Student: The target is a type II toxin-antitoxin system VapC family toxin from Brevundimonas sp.: MSTIILDSNVLLWWMAGEDRLLRTGWIERIDTQPGMSLSVVSPWELWVRVGTGKLVLPPAFDRVLAEARFDLLPISVADGRRAGLLPLLHKDPFDRMIIAQALNRDATVVTGDKDFAQYGVRTILV

The starting antibody Fv, numbered sequentially along each chain: VH: EVQLVESGGGLVQPGRSLRLSCAASGFFFFLLLMHWVRQVPGKGLEWVSGIDGDGNNKGYVKSVKGRFTISRDNAKNSLYLQMNSLRAEDTALYYCVKNPGFYVDEYPLYSWGQGTLVTVSS VL: DIQMTQSPSTLSASVGDRVTITCRASQSIDDNLAWYQQKPGKAPKFLIYKASNLERGTPSRFSGSGDGTEFSLTISSLQPDDFATYYCLETRSLPQTFGQGTKVEIK

A model of the two together, with the target as the first chain:
């Protein structure tokens, strides 16, 4: 069973019940199946977007994460090395870290970003 | 799937009060901005009121301000509209409406219930 | 408060026609405008956000344009499913304001 990592936007779509994710069946899978992982960089990225005015997140967001059954993936030294050495197809450090974490764990990333696959990471495009 | 089910509509005399409810499911209710929108039969749509996820910020259209109160109970996944001092012009089908998500100004009124009818007449 | 003026109020057209509906805002709302479709007895259906972006599932024959105070919705080749009432909504501020609606009827 491979590890499944949700990217930051998929997390938001799940919480909002968005049709784009509903139509893929992934809302039900996240609600009902254990073993979903989330990188610790995702809340960092999302709160940066709040700080720059791109998102509005209530403080209750942090409680959802604390009470959710996601396996939270810490950043390792090896994750840092791999993220830094990825080909320069993306400049976004948050995406590069998620990709590095997935590669180091032989994990699959659920994402709406078709460009993740360019790094050779397994993706489920939603 | 997002479901919004309104209730509490009915026939009521002018000057009386009515409370509408909306039961929400399929999303993390307490995180999202919620709205009431009404439609007079045979006429257009009117935004009535909105409330943010924690209930701290509320907005109203001018014609109902001071008479209507929007509220939410996040433990019960429920949105409410308390309508006091009802007038004939408040007669309408009232919809419960959810914002699409968390992105600023991207999807303002996304998911709609089927509405509950309020009729104010003598 | 921002006022929205939508025209025409009624539009008669045939299948295959190109139709255009306009909305005018009383002050600039940048691109903060949405379009909705409503059929009798049903809740409004969301079509377009930020003036020109099609919501997922909106047929490609729909397009939106404009910014500032002048906006339009165009249906390039009207289909039987498109006979409905259409509304614009300004989304810049609260209270939000709908246009009066445009009923698209079969000719």
């Amino acid at each position: 069973m491979s590890t499944i990592i949700l990217d930051s936007n998929v997390l938001l779509w799940w919480m909002a019940g968005e049709d784009r994710l509903l139509r893929t069946g992934w809302i039900e899978r996240i609600d009902t199946q254990p073993g979903m992982s989330l990188s610790v960089v995702s809340p960092w990225e999302l709160w940066v977007r709040v700080g720059t005015g791109k998102l509005v997140l209530p403080p209750a967001f942090d409680r959802v994460l604390a009470e959710a059954r996601f396996d939270l993936l810490p950043i390792s030294v090896a994750d840092g090395r791999r993220a830094g050495l990825l080909p320069l197809l993306h400049k976004d450090p948050f995406d590069r870290m998620i990709i590095a974490q997935a590669l180091n764990r032989d994990a699959t990333v659920v994402t709406g970003d078709k460009d993740f696959a360019q790094y050779g990471v397994r993706t489920i495009l939603v | 799937e997002v479901q919004l089910v309104e209730s509490g509509g009915g026939l009521v005399q002018p000057g009386r009060s009515l409370r509408l409810s909306c039961a929400a499911s399929g999303f993390f209710f307490f995180l999202l901005l919620m709205h009431w929108v009404r439609q007079v039969p045979g006429k257009g749509l009117e935004w009535v009121s909105g409330i943010d996820g924690d209930g701290n910020n509320k907005g109203y259209v001018k014609s109902v301000k001071g008479r209507f109160t929007i509220s939410r109970d996040n433990a019960k996944n429920s949105l409410y509209l308390q309508m006091n001092s009802l007038r004939a012009e408040d007669t309408a089908l009232y919809y419960c409406v959810k914002n699409p998500g968390f992105y600023v100004d991207e999807y303002p009124l996304y998911s709609w219930g089927q509405g509950t009818l309020v009729t104010v007449s003598s | 408060d921002i006022q929205m003026t939508q025209s025409p109020s009624t539009l008669s057209a045939s299948v295959g026609d190109r139709v255009t509906i306009t909305c005018r805002a009383s002050q600039s709302i940048d691109d903060n405008l949405a379009w909705y479709q409503q059929k009798p007895g049903k809740a409004p259906k969301f079509l377009i956000y930020k003036a020109s972006n099609l919501e997922r599932g909106t047929p490609s024959r729909f397009s939106g344009s404009g910014d500032g105070t002048e906006f339009s919705l165009t249906i390039s080749s009207l289909q039987p499913d498109d006979f409905a009432t259409y509304y614009c909504l300004e989304t810049r501020s609260l209270p939000q304001t709908f246009g009066q609606g445009t009923k698209v009827e079969i000719k």

Tutor: Every structure here is modeled, so each effect on binding is a prediction, not a measurement.

Student: Does the heavy-chain Phe27Leu variant lose affinity for the target?

Tutor: Yes, it is predicted to lose affinity. In CDR-H1, Phe27 rests against target Ala16, whereas the leucine variant has no reliable placement. The flat ring may fit there better or help shape the loop, so Phe27 stays.

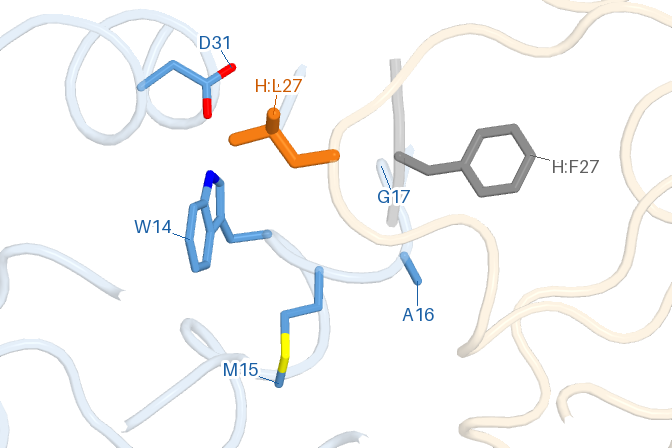
Heavy-chain Phe27Leu, overlaid on the earlier pose near target Met15, Ala16 and Gly17, with the old side chain gray, the new orange and target residues blue. Only one of the repeated predictions is pictured each time, with dashes for its possible hydrogen bonds; only those that persist from model to model count as bonds in the text.

Student: Heavy-chain Gly53Ala, Pro100Lys and Tyr103Trp together would impair recognition. True?

Tutor: Not true; predicted recognition improves greatly, making this the running best. In CDR-H2, Ala53 reaches target Pro58, where glycine made no steady contact. In CDR-H3, Pro100 only grazed target Ala16 and Glu18, but Lys100 forms a salt bridge with Glu18. Trp103 keeps tyrosine's hydrogen bond to target Asn9 and packing against Leu12 and Leu55, while its larger ring adds Arg49 and Lys54. Any of the three could contribute.

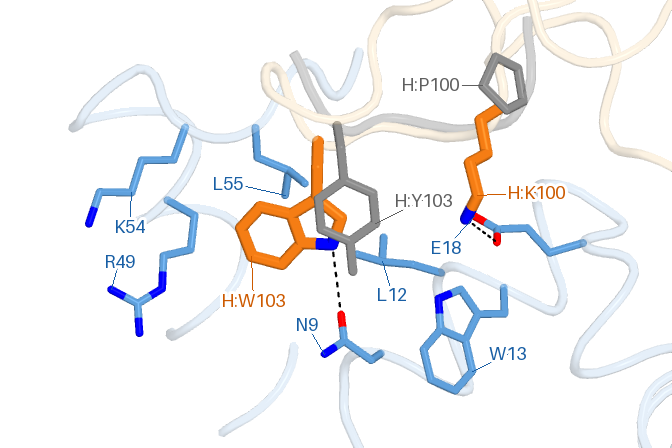
Heavy-chain Tyr103Trp and Pro100Lys with target Asn9, Leu12, Glu18, Arg49, Lys54 and Leu55.

Student: After heavy-chain Gly101Lys, how well does the antibody bind?

Tutor: Probably far less well, and the mutation is dropped. Gly101 in CDR-H3 just brushes target Ala16 and Glu18; with lysine, no dependable pose emerges. Despite the nearby acid, there may be no room for a long side chain, or the loop may need glycine's flexibility.

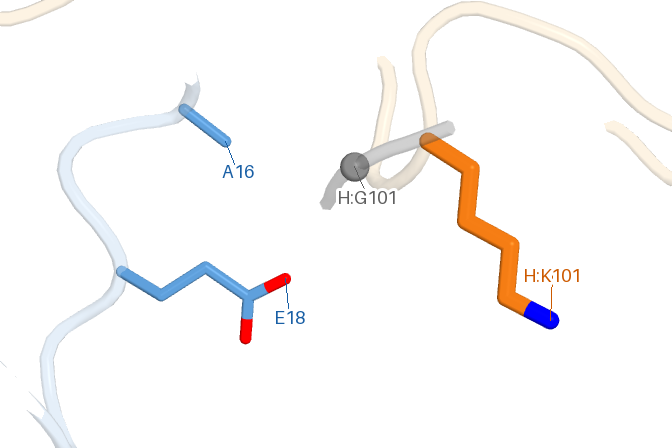
Heavy-chain Gly101Lys, overlaid on the earlier pose beside target Ala16 and Glu18.

Student: With heavy-chain Phe30Leu and Ala53Leu plus light-chain Arg56Thr, does it hold the target more tightly?

Tutor: Seemingly not; its modeled grip loosens sharply, and none is kept. Heavy-chain Phe30 lies against target Ala60, Arg63 and Val64, and Ala53 against Pro58, while light-chain Arg56 sits near target Arg20 and Arg23. Leucine might crowd Pro58, but without a trustworthy pose the cause is unclear.

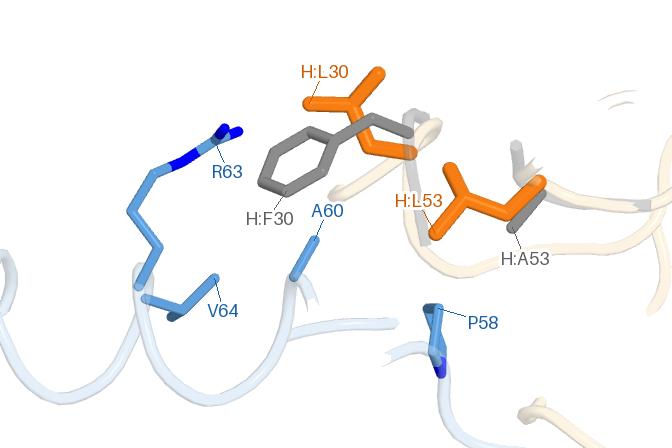
Heavy-chain Phe30Leu and Ala53Leu, overlaid on the earlier pose near target Pro58, Ala60, Arg63 and Val64.

Student: Does light-chain Arg56Lys strengthen or weaken the complex?

Tutor: Neither, by prediction, so arginine stays. This CDR-L2 residue faces the like charges of target Arg20 and Arg23. Lysine is close only to Arg23 but remains positive, which may be why little changes.

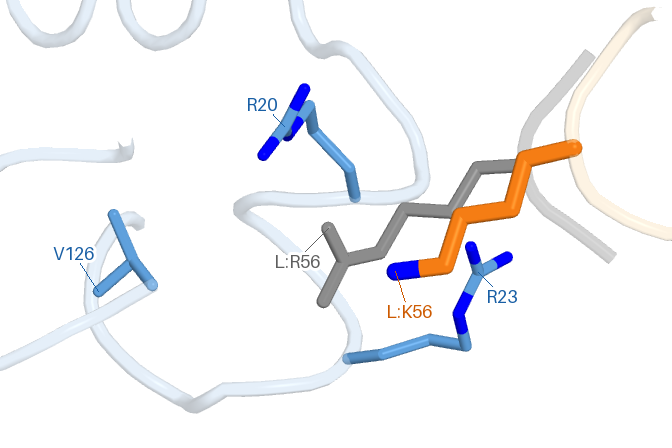
Light-chain Arg56Lys near target Arg20 and Arg23.

Student: Does combining heavy-chain Phe28Asn, Phe30Arg and Ala53Val cost affinity?

Tutor: Yes, the predicted loss is large, with no convincing pose, and all are discarded. Phe28 covers target Trp14, Met15 and Val64 and shares a backbone hydrogen bond with Met15. Polar asparagine seems ill suited to that greasy patch, Arg30 could repel target Arg63, and Val53 adds bulk beside target Pro58. Their effects cannot be separated.

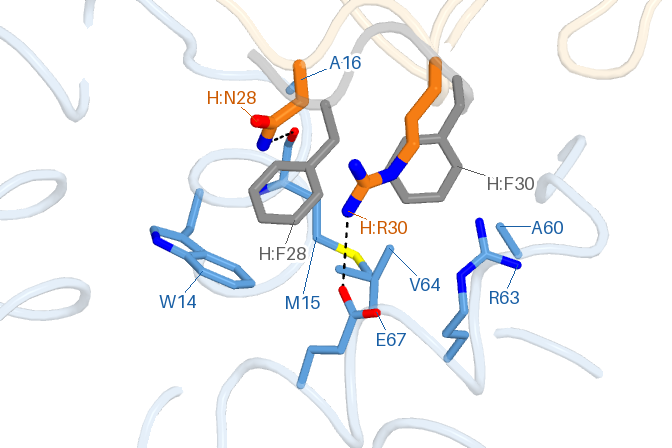
Heavy-chain Phe28Asn and Phe30Arg near target Trp14, Met15, Arg63 and Val64.

Student: Heavy-chain Phe28Ile, Phe30Glu and Phe102Arg would impair recognition. True?

Tutor: True, predicted recognition is severely impaired, with no secure placement, so the running best stands. Three rings leave the interface at once. Phe102 in CDR-H3 nestles among target Leu12, Met15, Ala16, Leu55, Val56 and Leu57, where burying a charge is probably costly, though the other mutations could matter too.

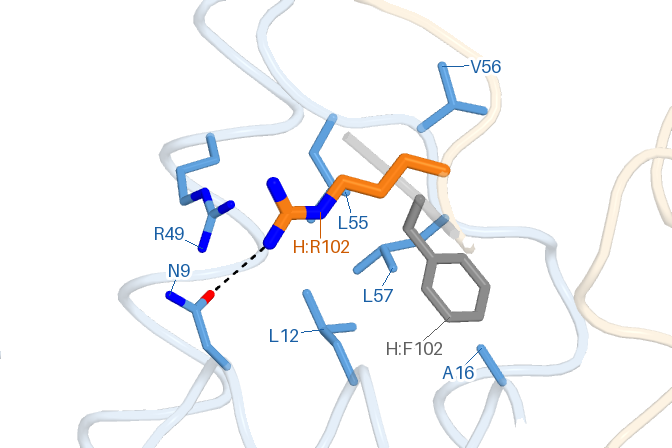
Heavy-chain Phe102Arg among target Leu12, Ala16, Leu55, Val56 and Leu57.

Student: How well does it bind after heavy-chain Asn99Ile?

Tutor: Probably better than before, and this becomes the running best. Neither residue at this CDR-H3 position touches the target steadily. Elsewhere, heavy-chain Leu32 regains contact with target Ala16, and Lys100 loses its packing against Glu18 while keeping the salt bridge. The contacts hardly explain the gain; isoleucine may steady the loop.

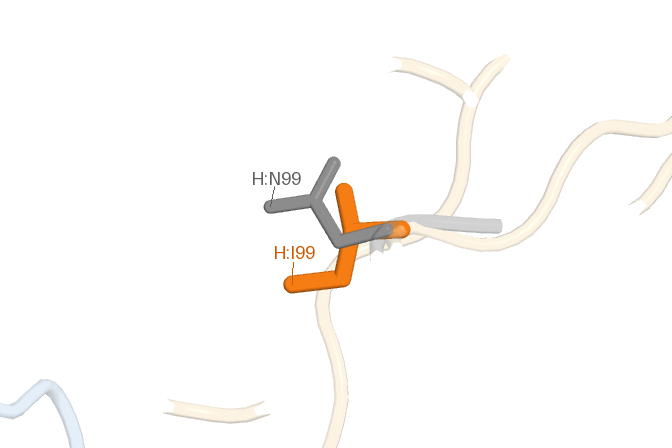
Heavy-chain Asn99Ile, with no target residue close enough to draw.

Student: Do heavy-chain Tyr107Asn and light-chain Asn53Thr tighten its hold?

Tutor: Seemingly not; the computed grip stays similar, and the pair is set aside. Heavy-chain Tyr107, in CDR-H3, leans on target Val56. The smaller asparagine gives that up, and Phe102 also loses its packing there, suggesting those contacts are dispensable. Light-chain position 53 makes no lasting contact either way.

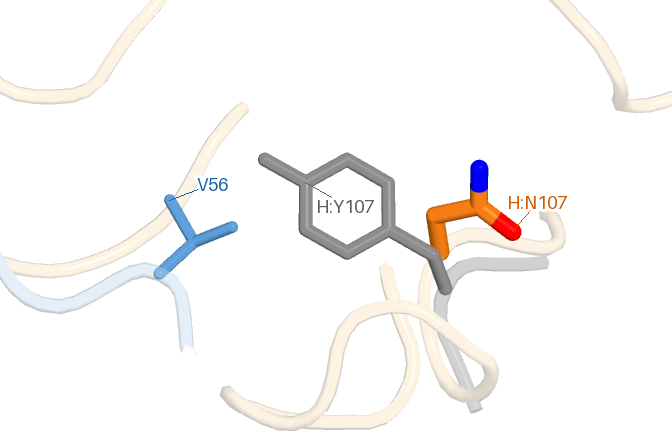
Heavy-chain Tyr107Asn beside target Val56.

Student: Do heavy-chain Phe30Glu and Tyr107Asn strengthen or weaken the complex?

Tutor: They are predicted to strengthen it, and both join the running best. Glu30 gives up phenylalanine's contact with target Ala60, keeps Val64, and turns packing against Arg63 into a salt bridge. Heavy-chain Leu31 also reaches Val64, while Asn107 again lets go of target Val56. The charge pair is the likelier source, since the previous Asn107 variant changed little, but neither mutation is tested alone. Glu30's earlier setback may have come from its companions.

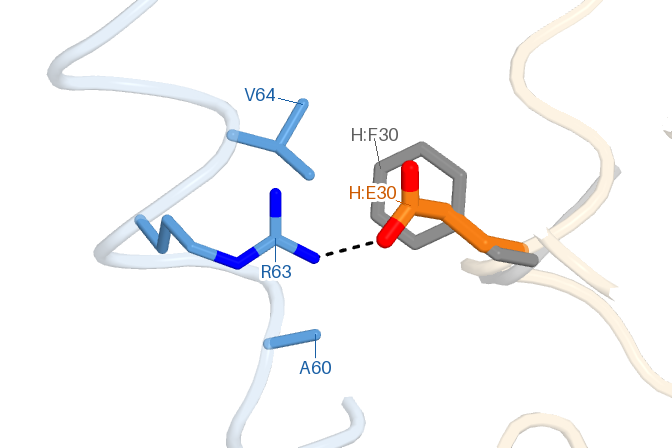
Heavy-chain Phe30Glu near target Ala60, Arg63 and Val64.

Student: Does the variant with heavy-chain Phe28Trp and Phe102Leu lose affinity?

Tutor: Yes, predicted affinity falls, so both phenylalanines stay. Trp28 keeps the same target partners. Leu102 retains the backbone hydrogen bond to target Val56 but loses the packing against Leu12, Met15, Ala16, Leu55 and Leu57. Heavy-chain Lys100 also loses its salt bridge. An underfilled pocket is a plausible cause, although Trp28 may share the blame.

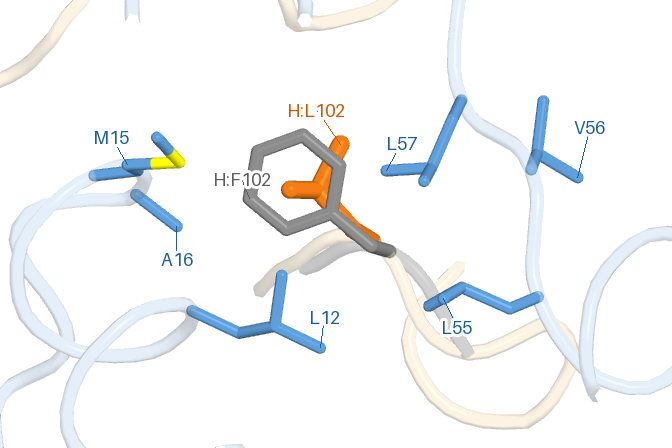
Heavy-chain Phe102Leu among target Leu12, Met15, Ala16, Leu55 and Leu57.

Student: Heavy-chain Glu106Gly would impair recognition. True?

Tutor: Not true; predicted recognition stays steady, and the running best is unchanged. Glycine removes a CDR-H3 negative charge near target Glu18, but heavy-chain Trp103 loses its hydrogen bond to Asn9, and contact with target Leu55 shifts from Phe102 to Val104. Gains and losses may cancel.

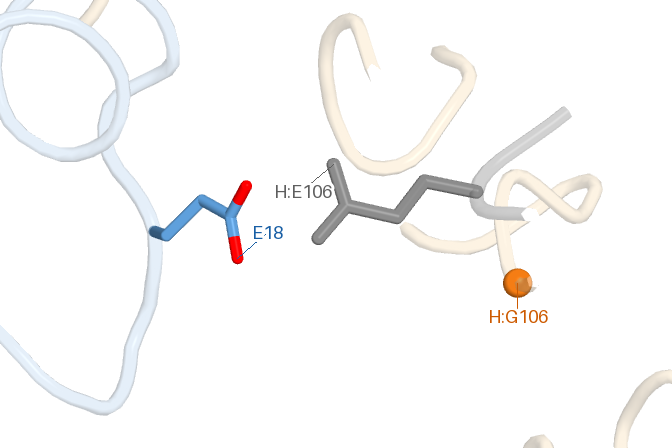
Heavy-chain Glu106Gly near target Glu18.

Student: How well does the running best bind with light-chain Arg56Lys?

Tutor: Probably about as well as before, so arginine again stays. Lysine drops arginine's contact with target Arg20 yet remains near Arg23, so some repulsion presumably persists.

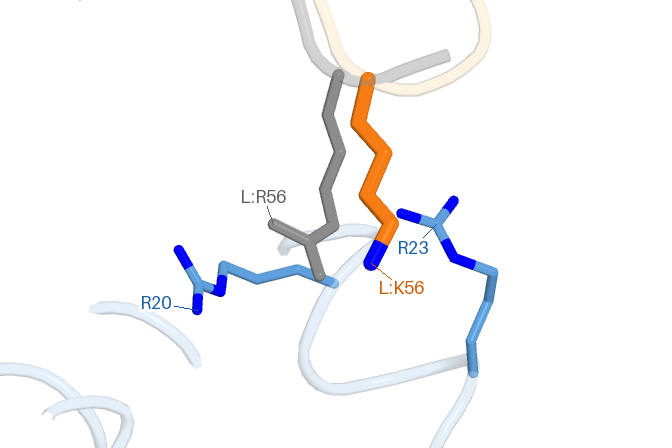
Light-chain Arg56Lys beside target Arg20 and Arg23.

Student: Do heavy-chain Ala53Phe, Lys98Leu and Phe102Val give a tighter hold?

Tutor: Seemingly not; the modeled grip is far looser, no credible pose appears, and none is kept. Phenylalanine may crowd target Pro58 where alanine fits. Leucine's side chain cannot replace the hydrogen bond from Lys98, in CDR-H3, to the target Ala16 backbone. Valine probably underfills Phe102's pocket. Any could be responsible.

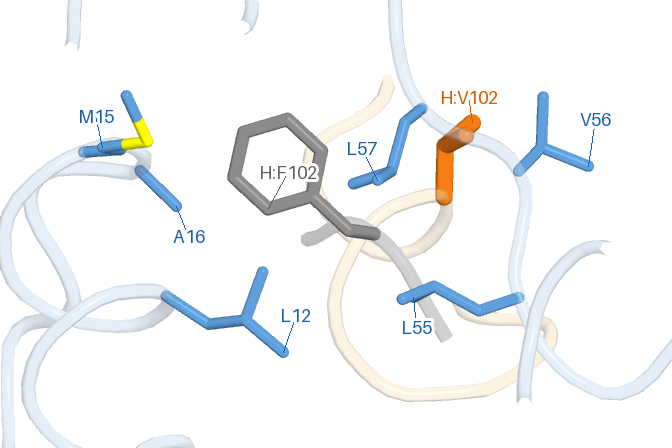
Heavy-chain Phe102Val among target Leu12, Met15, Ala16, Leu55 and Leu57.

Student: Which design is best overall?

Tutor: The one carrying heavy-chain Gly53Ala, Pro100Lys, Tyr103Trp, Asn99Ile, Phe30Glu and Tyr107Asn. It is predicted to bind far better than the start, with a confidently modeled interface: VH: EVQLVESGGGLVQPGRSLRLSCAASGFFFELLLMHWVRQVPGKGLEWVSGIDADGNNKGYVKSVKGRFTISRDNAKNSLYLQMNSLRAEDTALYYCVKIKGFWVDENPLYSWGQGTLVTVSS VL: DIQMTQSPSTLSASVGDRVTITCRASQSIDDNLAWYQQKPGKAPKFLIYKASNLERGTPSRFSGSGDGTEFSLTISSLQPDDFATYYCLETRSLPQTFGQGTKVEIK

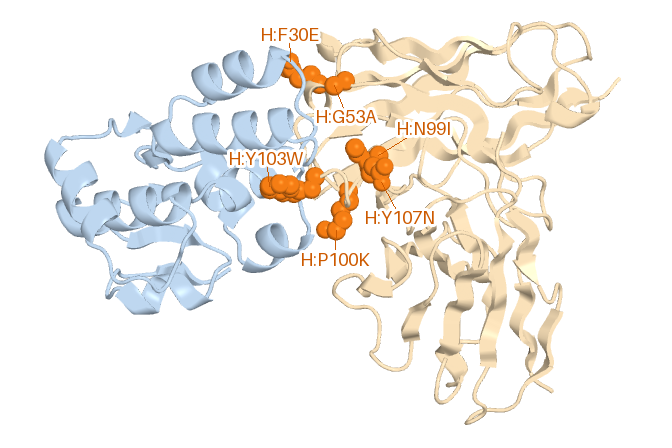
The whole final complex, with the target pale blue, the antibody pale orange and side chains that differ from the start as orange spheres.

Student: What does this target want from a binder?

Tutor: The predictions favor heavy-chain aromatics against its hydrophobic helical surface: Phe27 at target Ala16, Phe28 over Trp14, Met15 and Val64, and Phe102 and Trp103 between Leu12 and the loop bearing Leu55. Backbone hydrogen bonds from heavy-chain Phe102 and Val104 secure that loop, and Lys98 bonds to the target Ala16 backbone.

They also favor complementary charges, heavy-chain Lys100 for target Glu18 and Glu30 for Arg63, along with small residues at heavy-chain 53 and 101 and isoleucine at 99. Heavy-chain 106 and 107 and light-chain 56 appear more tolerant.

They argue against leucine at heavy-chain 27 and lysine at 101. Replacing Phe28 or Phe102, or enlarging Ala53, also looks risky, though that evidence comes only from combined mutations.